# Interface mutations in a minibinder against PqqD

The target is pyrroloquinoline quinone biosynthesis protein PqqD from Hyphomicrobiales: MITADSRPKLARGVRLQIDRVRGGFNLLAPEHVLRVNASSAAILELCDGQRSLADIVDVLASRYAVDRGRIEREASALIDDLVTRRLVERP

The starting design is a helical minibinder of 73 residues: MTEREMARELRRNPGDAGPIKREIEREVAESRELSERDKREIRSYLREMQRAHDRGDYREAATLLIKINFIQN

In silico complex, binder last:
């Protein structure tokens, strides 16, 4: 389970890309495509292995003027799920 | 960056806004997790998004869509 001090990073070969045909975003892996919405994309583009979860949440709360607790819950749930799918590196 | 890319695609493909709006409206109508306050807030942001899109303010439209998604989740 990810914690505030974790520094999440997209797994090797995984890319985030806007879907110019259907709208929204795709999380592309060698054998897997997962559609994600815009808030998920905003979270994942900050997952560079250098920012902690706390840092990511602070950036997004400031940028979108959204409750910090809501962002933290969403980001934690999203990242934990993507770790199980091997789209985000295991901590 | 995400909102900039979304804004660029909305400017390039203005017809994309309709399907996005309809999908969000459907998700809001079907949700059992969203409070009535959250549903009202999302619907209000959707009106703002549509107005921004109609006047060509694609950056603001994209920002509003991201805010909506955070509320939905």
């Amino acid at each position: 389970m990810i914690t505030a001090d974790s520094r999440p990073k997209l797994a090797r070969g995984v890319r985030l890309q806007i879907d110019r045909v259907r709208g929204g975003f795709n999380l592309l892996a060698p054998e897997h495509v997962l559609r994600v919405n815009a808030s998920s994309a905003a979270i994942l583009e900050l997952c560079d292995g250098q920012r902690s979860l706390a840092d990511i949440v602070d950036v997004l709360a400031s940028r979108y003027a959204v409750d910090r607790g809501r962002i933290e819950r969403e980001a934690s749930a999203l990242i934990d799920d993507l770790v199980t799918r091997r789209l985000v590196e295991r901590p | 960056m995400t909102e900039r890319e979304m804004a660029r695609e909305l400017r390039r493909n203005p017809g994309d806004a309709g399907p996005i709006k309809r999908e969000i409206e459907r998700e809001v109508a079907e949700s059992r997790e969203l409070s009535e306050r959250d549903k009202r807030e999302i619907r209000s942001y959707l009106r703002e998004m549509q107005r921004a899109h109609d006047r060509g303010d694609y950056r603001e439209a994209a920002t509003l869509l991201i805010k909506i998604n955070f509320i939905q989740n």

Binder helix 1 lies against target I18, R20, F25 and E45. Helix 4 meets target N37 to S39, the target loop from Y64 to V66, and the helix that follows it. Residues belong to the binder unless marked as the target's. All structures and binding changes come from computational prediction, not from measurement.

## The helix 1 and helix 4 contact faces

Step 1 tests T2A at the start of helix 1, where the threonine rests on target F25 and hydrogen-bonds to target E45 through both side chain and backbone. The variant is predicted to bind about as well as the start and is not kept. Alanine retains the backbone bond and touches target F25 and A41, suggesting that the hydroxyl is dispensable.

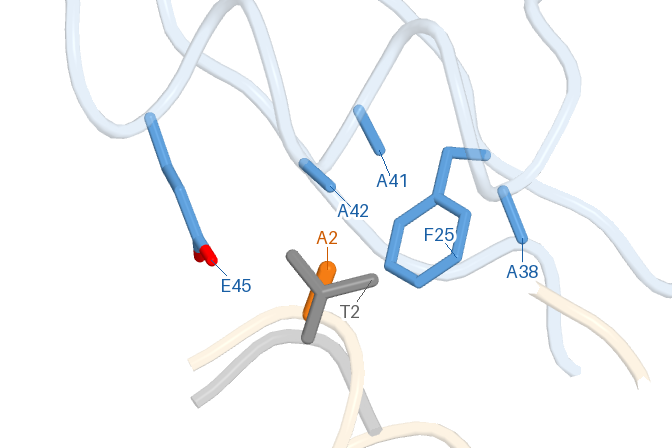
T2A near target F25, A41 and E45, with the old side chain gray, the new one orange and target residues blue. In every panel, a dashed line is a polar contact in that particular model; the description keeps to bonds found in a majority of the models.

Step 2 introduces F70Q in helix 4, replacing a ring that sits among target S39, I43, L60, Y64, V66, I71 and E74. Carrying F70Q, the binder is expected to attach far less firmly. No reliable pose emerges, probably because a polar amide suits this largely hydrophobic pocket poorly.

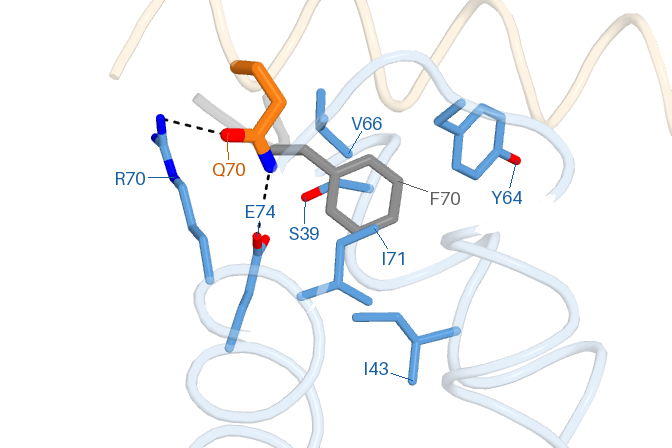
F70Q with target I43, Y64, V66 and I71.

Step 3 makes K67Y, at a helix 4 lysine that lies against target Y64. With the running best as the baseline, the mutation sharply lowers predicted affinity. Tyrosine touches target V66 instead, and its rigid ring may fit this loop less readily than a flexible chain.

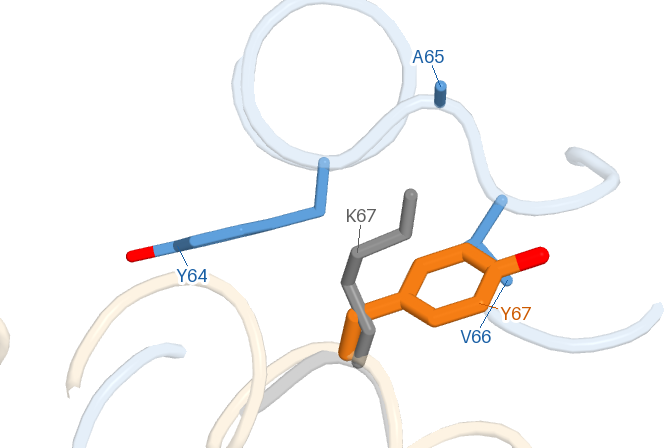
K67Y beside target Y64, A65 and V66.

Step 4, E9S, shortens a helix 1 glutamate that contacts target I18 and forms a salt bridge with target R20. The variant is modelled to bind about as well and is not retained. Serine makes no lasting contact, so the salt bridge appears to contribute little.

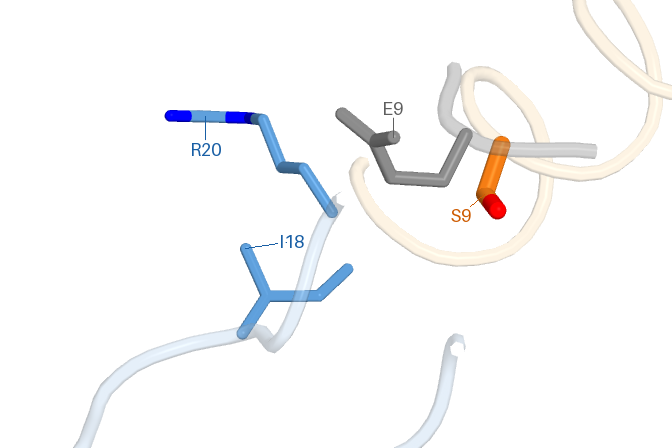
E9S with target I18 and R20.

Step 5 combines M1N+T2H+E9Y. M1 and T2 both contact target E45, while E9 pairs with target R20. Carrying these mutations, the binder is predicted to attach less firmly. N1 bonds to target E45 through its backbone, H2 spreads onto target A41 and A42, and Y9 bonds to the backbone of target R20. These contacts do not explain the decline, and no single mutation can be blamed.

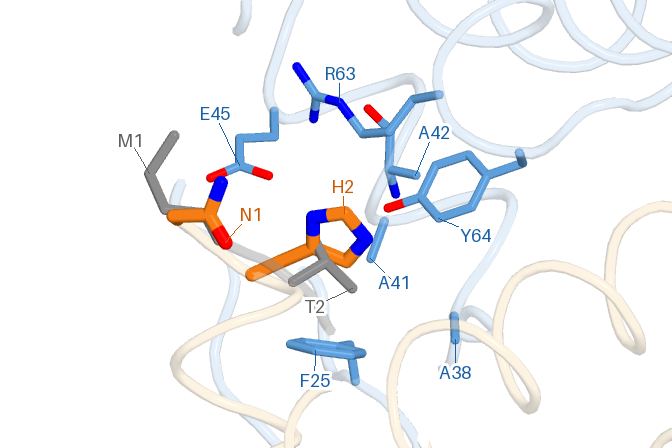
T2H and M1N near target F25, A41, A42 and E45.

Step 6 applies E9L+I66F+N69Y. Besides the E9 salt bridge, this affects helix 4, where I66 leans on target Y64 and N69 hydrogen-bonds to the backbone of target A38 and S39. Against the running best, computed affinity falls steeply. The binder cannot be placed with confidence. Two added rings may crowd helix 4, although their effects are not separated.

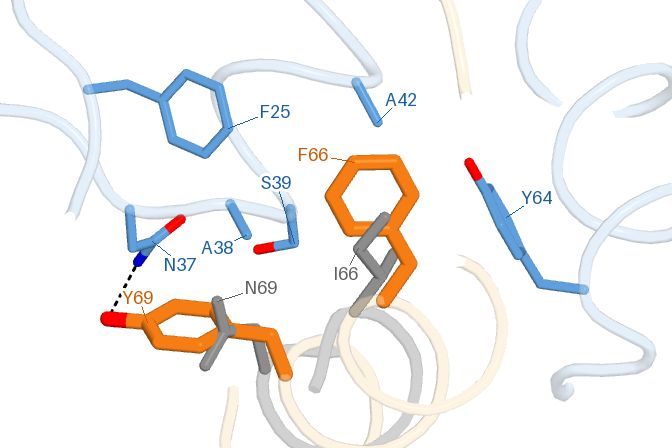
I66F and N69Y with target N37, A38, S39 and Y64.

Step 7, F70E, replaces the ring enclosed by target I43, L60, V66 and their neighbours with a carboxylate. The variant is predicted to bind far worse. As with glutamine, the pose is uncertain, consistent with the cost of burying a polar group among nonpolar side chains.

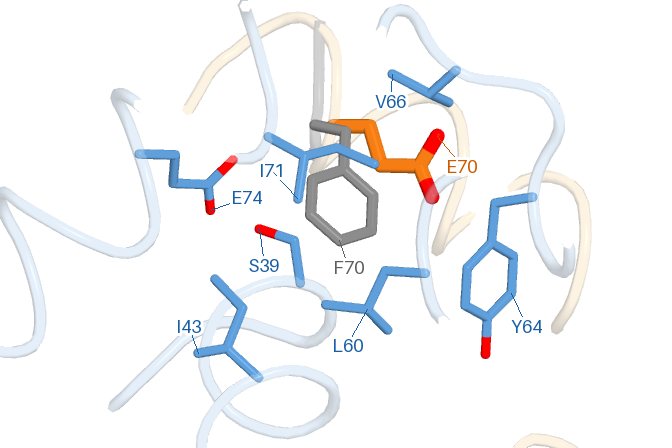
F70E laid onto the earlier design's pose, with target I43, L60, Y64 and V66.

Step 8 reverses a helix 1 charge with E3R. The glutamate hydrogen-bonds to target Y64 and lies near the similarly charged target E45. With arginine there, the binder is expected to attach less firmly. The pose shifts: R3 bonds to the backbone of target E45 and C47, and T2 loses its hold on target F25 and E45. This displacement may outweigh any relief of repulsion.

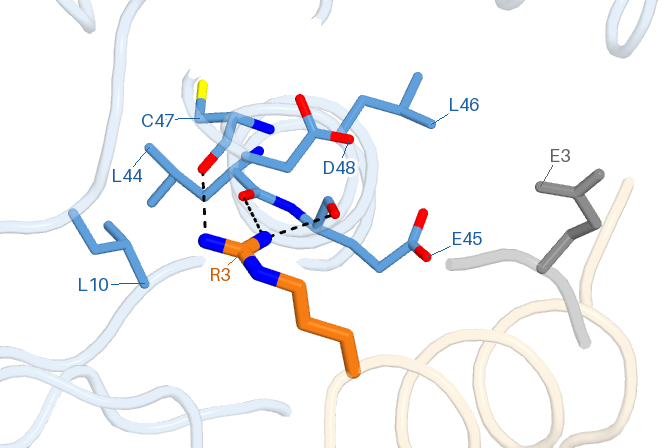
E3R with the old binder laid onto the new pose, near target E45, C47 and D48.

Step 9, I66A, trims the helix 4 isoleucine that rests on target Y64. Relative to the running best, still the starting design, predicted affinity drops greatly. No dependable pose is found. Alanine is probably too small to support packing here, whether against the target or within the binder.

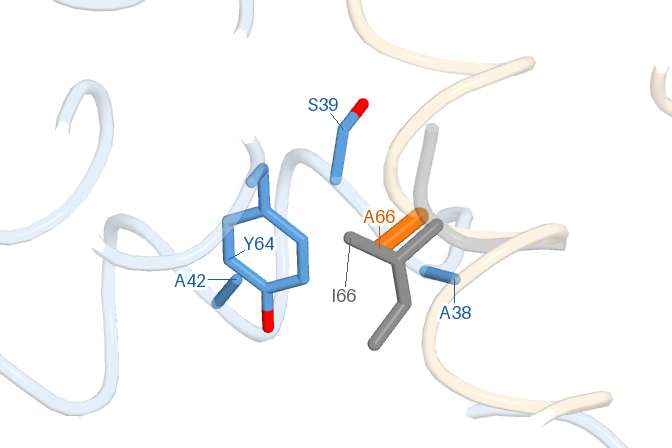
I66A with target A38, S39, A42 and Y64.

## Helices 3 and 4 near the target's Y64 loop

Step 10 makes Y45R in helix 3, where the tyrosine has no persistent contact with the target. The variant is predicted to bind better and becomes the running best. Arginine has no steady partner either, so direct contacts do not account for the gain.

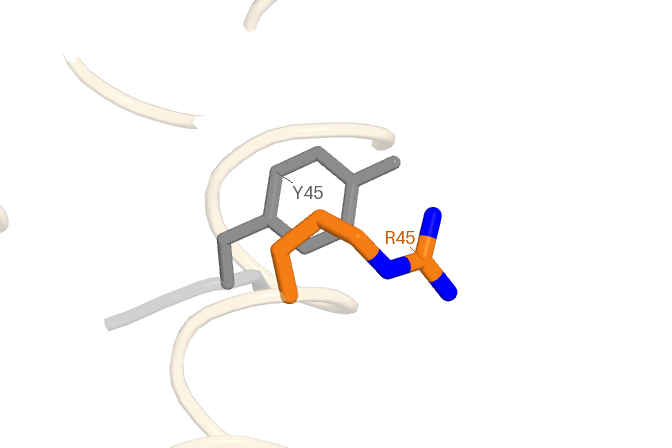
Y45R, with no target residue close enough to be drawn.

Step 11 combines E5S+N69L+F70L. E5 grazes target I18, N69 bonds to the target backbone, and F70 fills the hydrophobic pocket. Carrying all three, the binder is modelled to attach far less firmly. S5 touches target I18 and F25, but L69 forfeits the hydrogen bonds, and L70 no longer reaches target I43, L60, I71 or E74. The helix 4 losses are plausible causes, though neither is isolated.

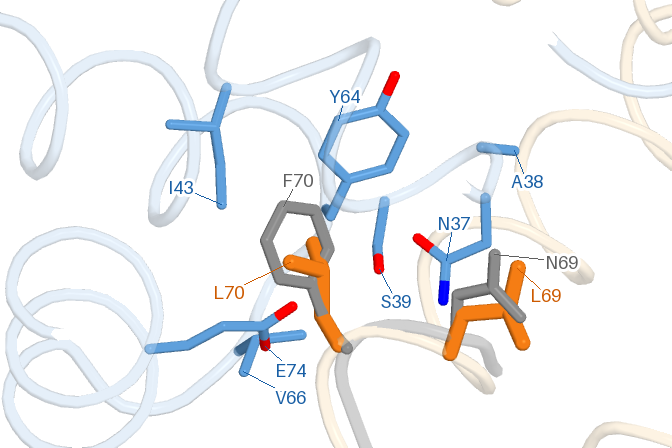
F70L and N69L near target A38, S39, I43 and Y64.

Step 12 tests K67E, at a lysine that touches target V66 in the running best. From that baseline, the mutation raises predicted affinity and is carried forward with Y45R. Glutamate lies along target Y64, A65 and V66 and hydrogen-bonds to the backbone of target A65. R45 now bonds to that residue's backbone too, suggesting that the oppositely charged pair holds the loop together.

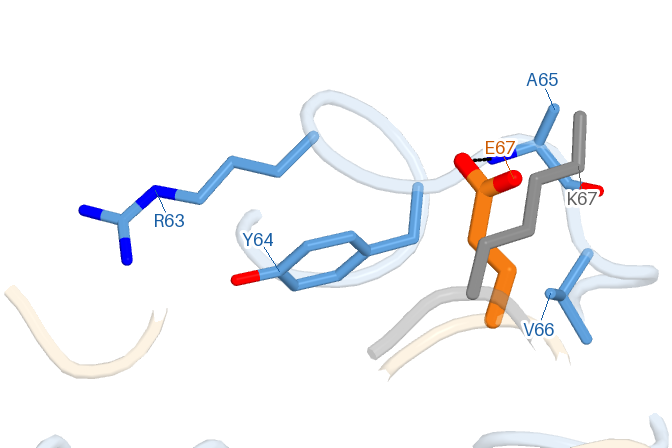
K67E beside target R63, Y64, A65 and V66.

## Helices 1 and 2 and the helix 4 rim

Step 13 applies T2A+D16L+P19R. T2 contacts target F25, A42 and E45, whereas D16 and P19 in helix 2 have no stable target partners. The variant is computed to bind better, and all three mutations join the running best. L16 settles against target R22 and G23, and R19 bonds to the backbone of target V21. Because T2A alone is about neutral in the starting design, the gain probably comes from helix 2, though its two mutations are not tested separately.

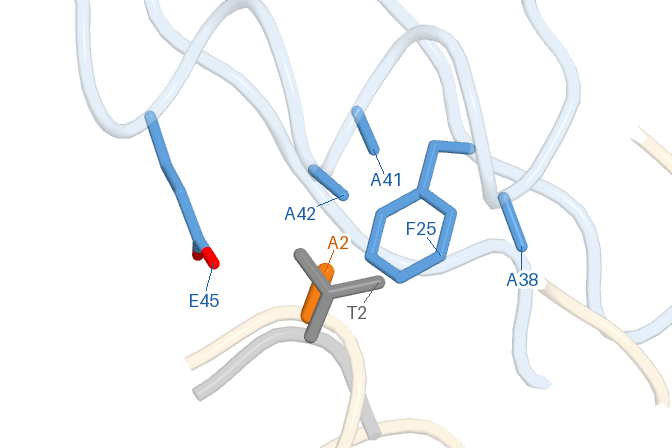
T2A with target F25, A41, A42 and E45.

Step 14, E67W, replaces the glutamate that spans target Y64 to V66 and bonds to target A65. Carrying tryptophan, the binder is predicted to attach less firmly. The ring touches only target V66, and the bonds from positions 67 and 45 to target A65 both disappear. As with tyrosine, aromatic bulk seems a poor match for the loop's backbone.

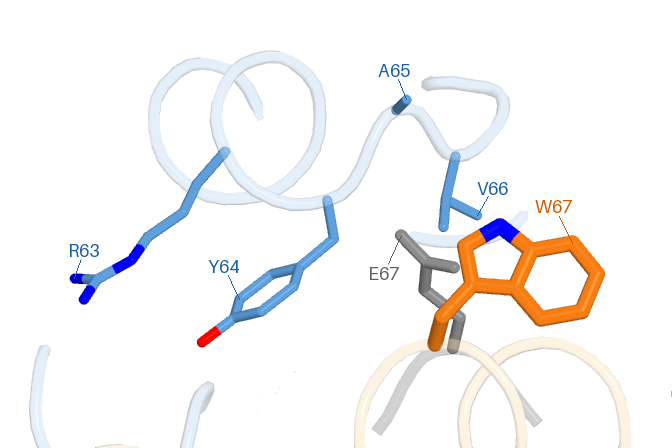
E67W beside target Y64, A65 and V66.

Step 15 makes R12Y in helix 1, where the arginine lies close to the positive charge of target R20. The mutation keeps predicted affinity near baseline and is not adopted. Tyrosine finds no steady contact, while N13 gains a bond to the backbone of target R20. The original repulsion therefore seems to cost little.

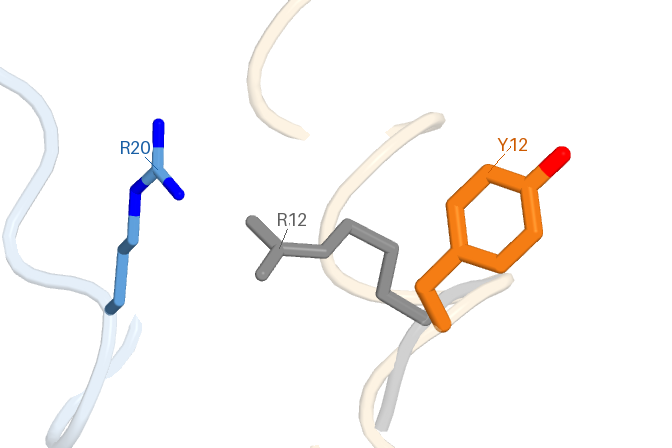
R12Y with target R20.

Step 16 tests N69W, at the asparagine that touches target N37 and bonds to the backbone of target A38 and S39. The variant is expected to bind worse. Tryptophan rests on target N37 and A38 but makes neither bond, which suggests that bulk cannot replace the amide's polar contacts.

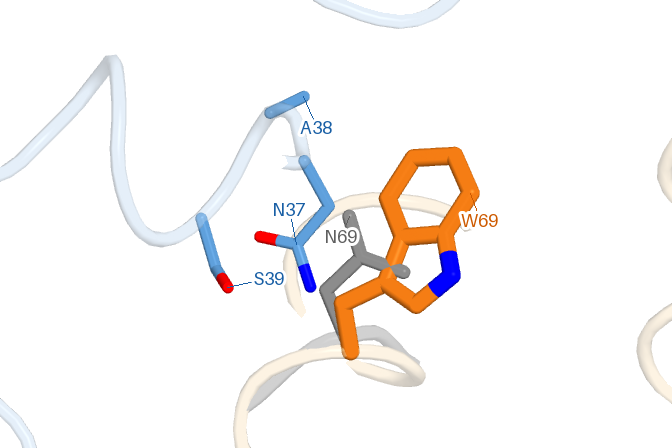
N69W with target N37, A38 and S39.

Step 17 combines M1Q+E67D+I71K. M1 brushes target E45, E67 bonds to target A65, and the backbone of binder I71 bonds to target R70. With these mutations, the binder is predicted to attach far less firmly. Q1 stays peripheral, and D67 keeps the bond to target A65 but leaves target V66. R45 loses its bond, and K71 only skims target A65 and R70. The shorter acid, or a lysine near a target arginine, could each contribute.

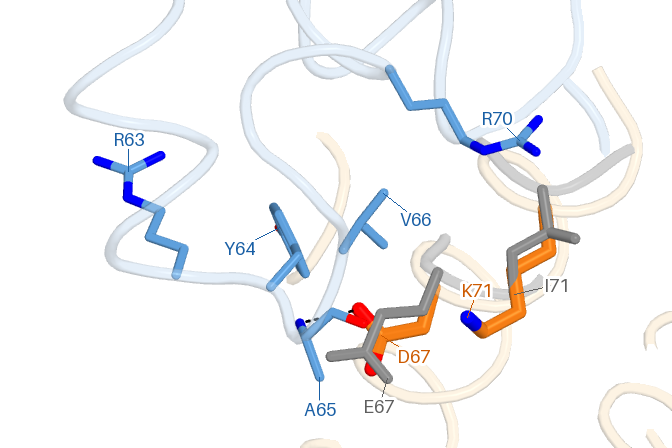
E67D and I71K near target Y64, A65, V66 and R70.

Step 18, E67Q, removes the charge from the glutamate bonded to target A65 while preserving its length. Against the running best, it lowers modelled affinity. Glutamine bonds to the backbone of target Y64 instead, and R45 again releases target A65. The carboxylate thus appears to matter, perhaps by positioning R45.

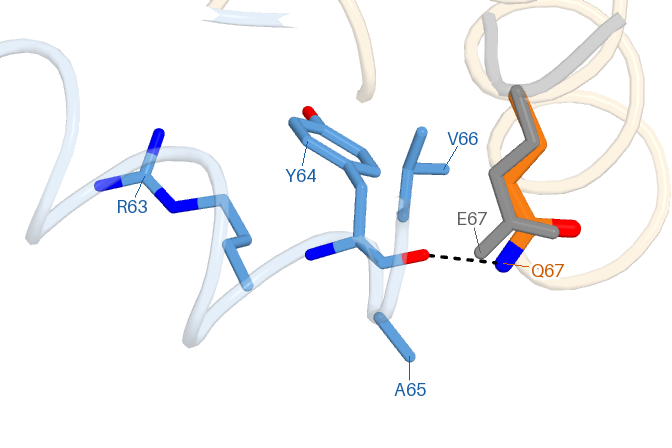
E67Q beside target Y64, A65 and V66.

## The interface as a whole

The best design is that of step 13, carrying T2A+D16L+P19R+Y45R+K67E, and it is predicted to bind far better than the start. Its sequence is: MAEREMARELRRNPGLAGRIKREIEREVAESRELSERDKREIRSRLREMQRAHDRGDYREAATLLIEINFIQN

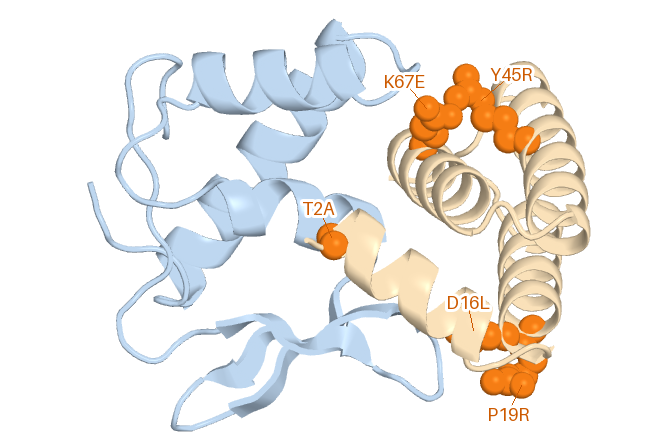
The final complex, with the target pale blue, the binder pale orange and side chains that differ from the start as orange spheres.

The predictions favor a binder anchored by helix 4. Position 70 calls for phenylalanine in the hydrophobic pocket, position 66 for a substantial aliphatic side chain such as isoleucine against target Y64, and position 69 for asparagine bonded to the backbone of target A38 and S39. Glutamate at 67 and arginine at 45 suit the backbone of target A65. Leucine at 16 and arginine at 19, taken together, appear to extend the interface usefully to target V21 through G23.

Positions 2, 9 and 12 tolerate the single mutations tried, whereas position 3 is better left as glutamate than changed to arginine. The predictions disfavor polar or charged residues at 70, truncation at 66, aromatic rings or a neutral amide at 67, and bulky replacements at 69 that give up its hydrogen bonds.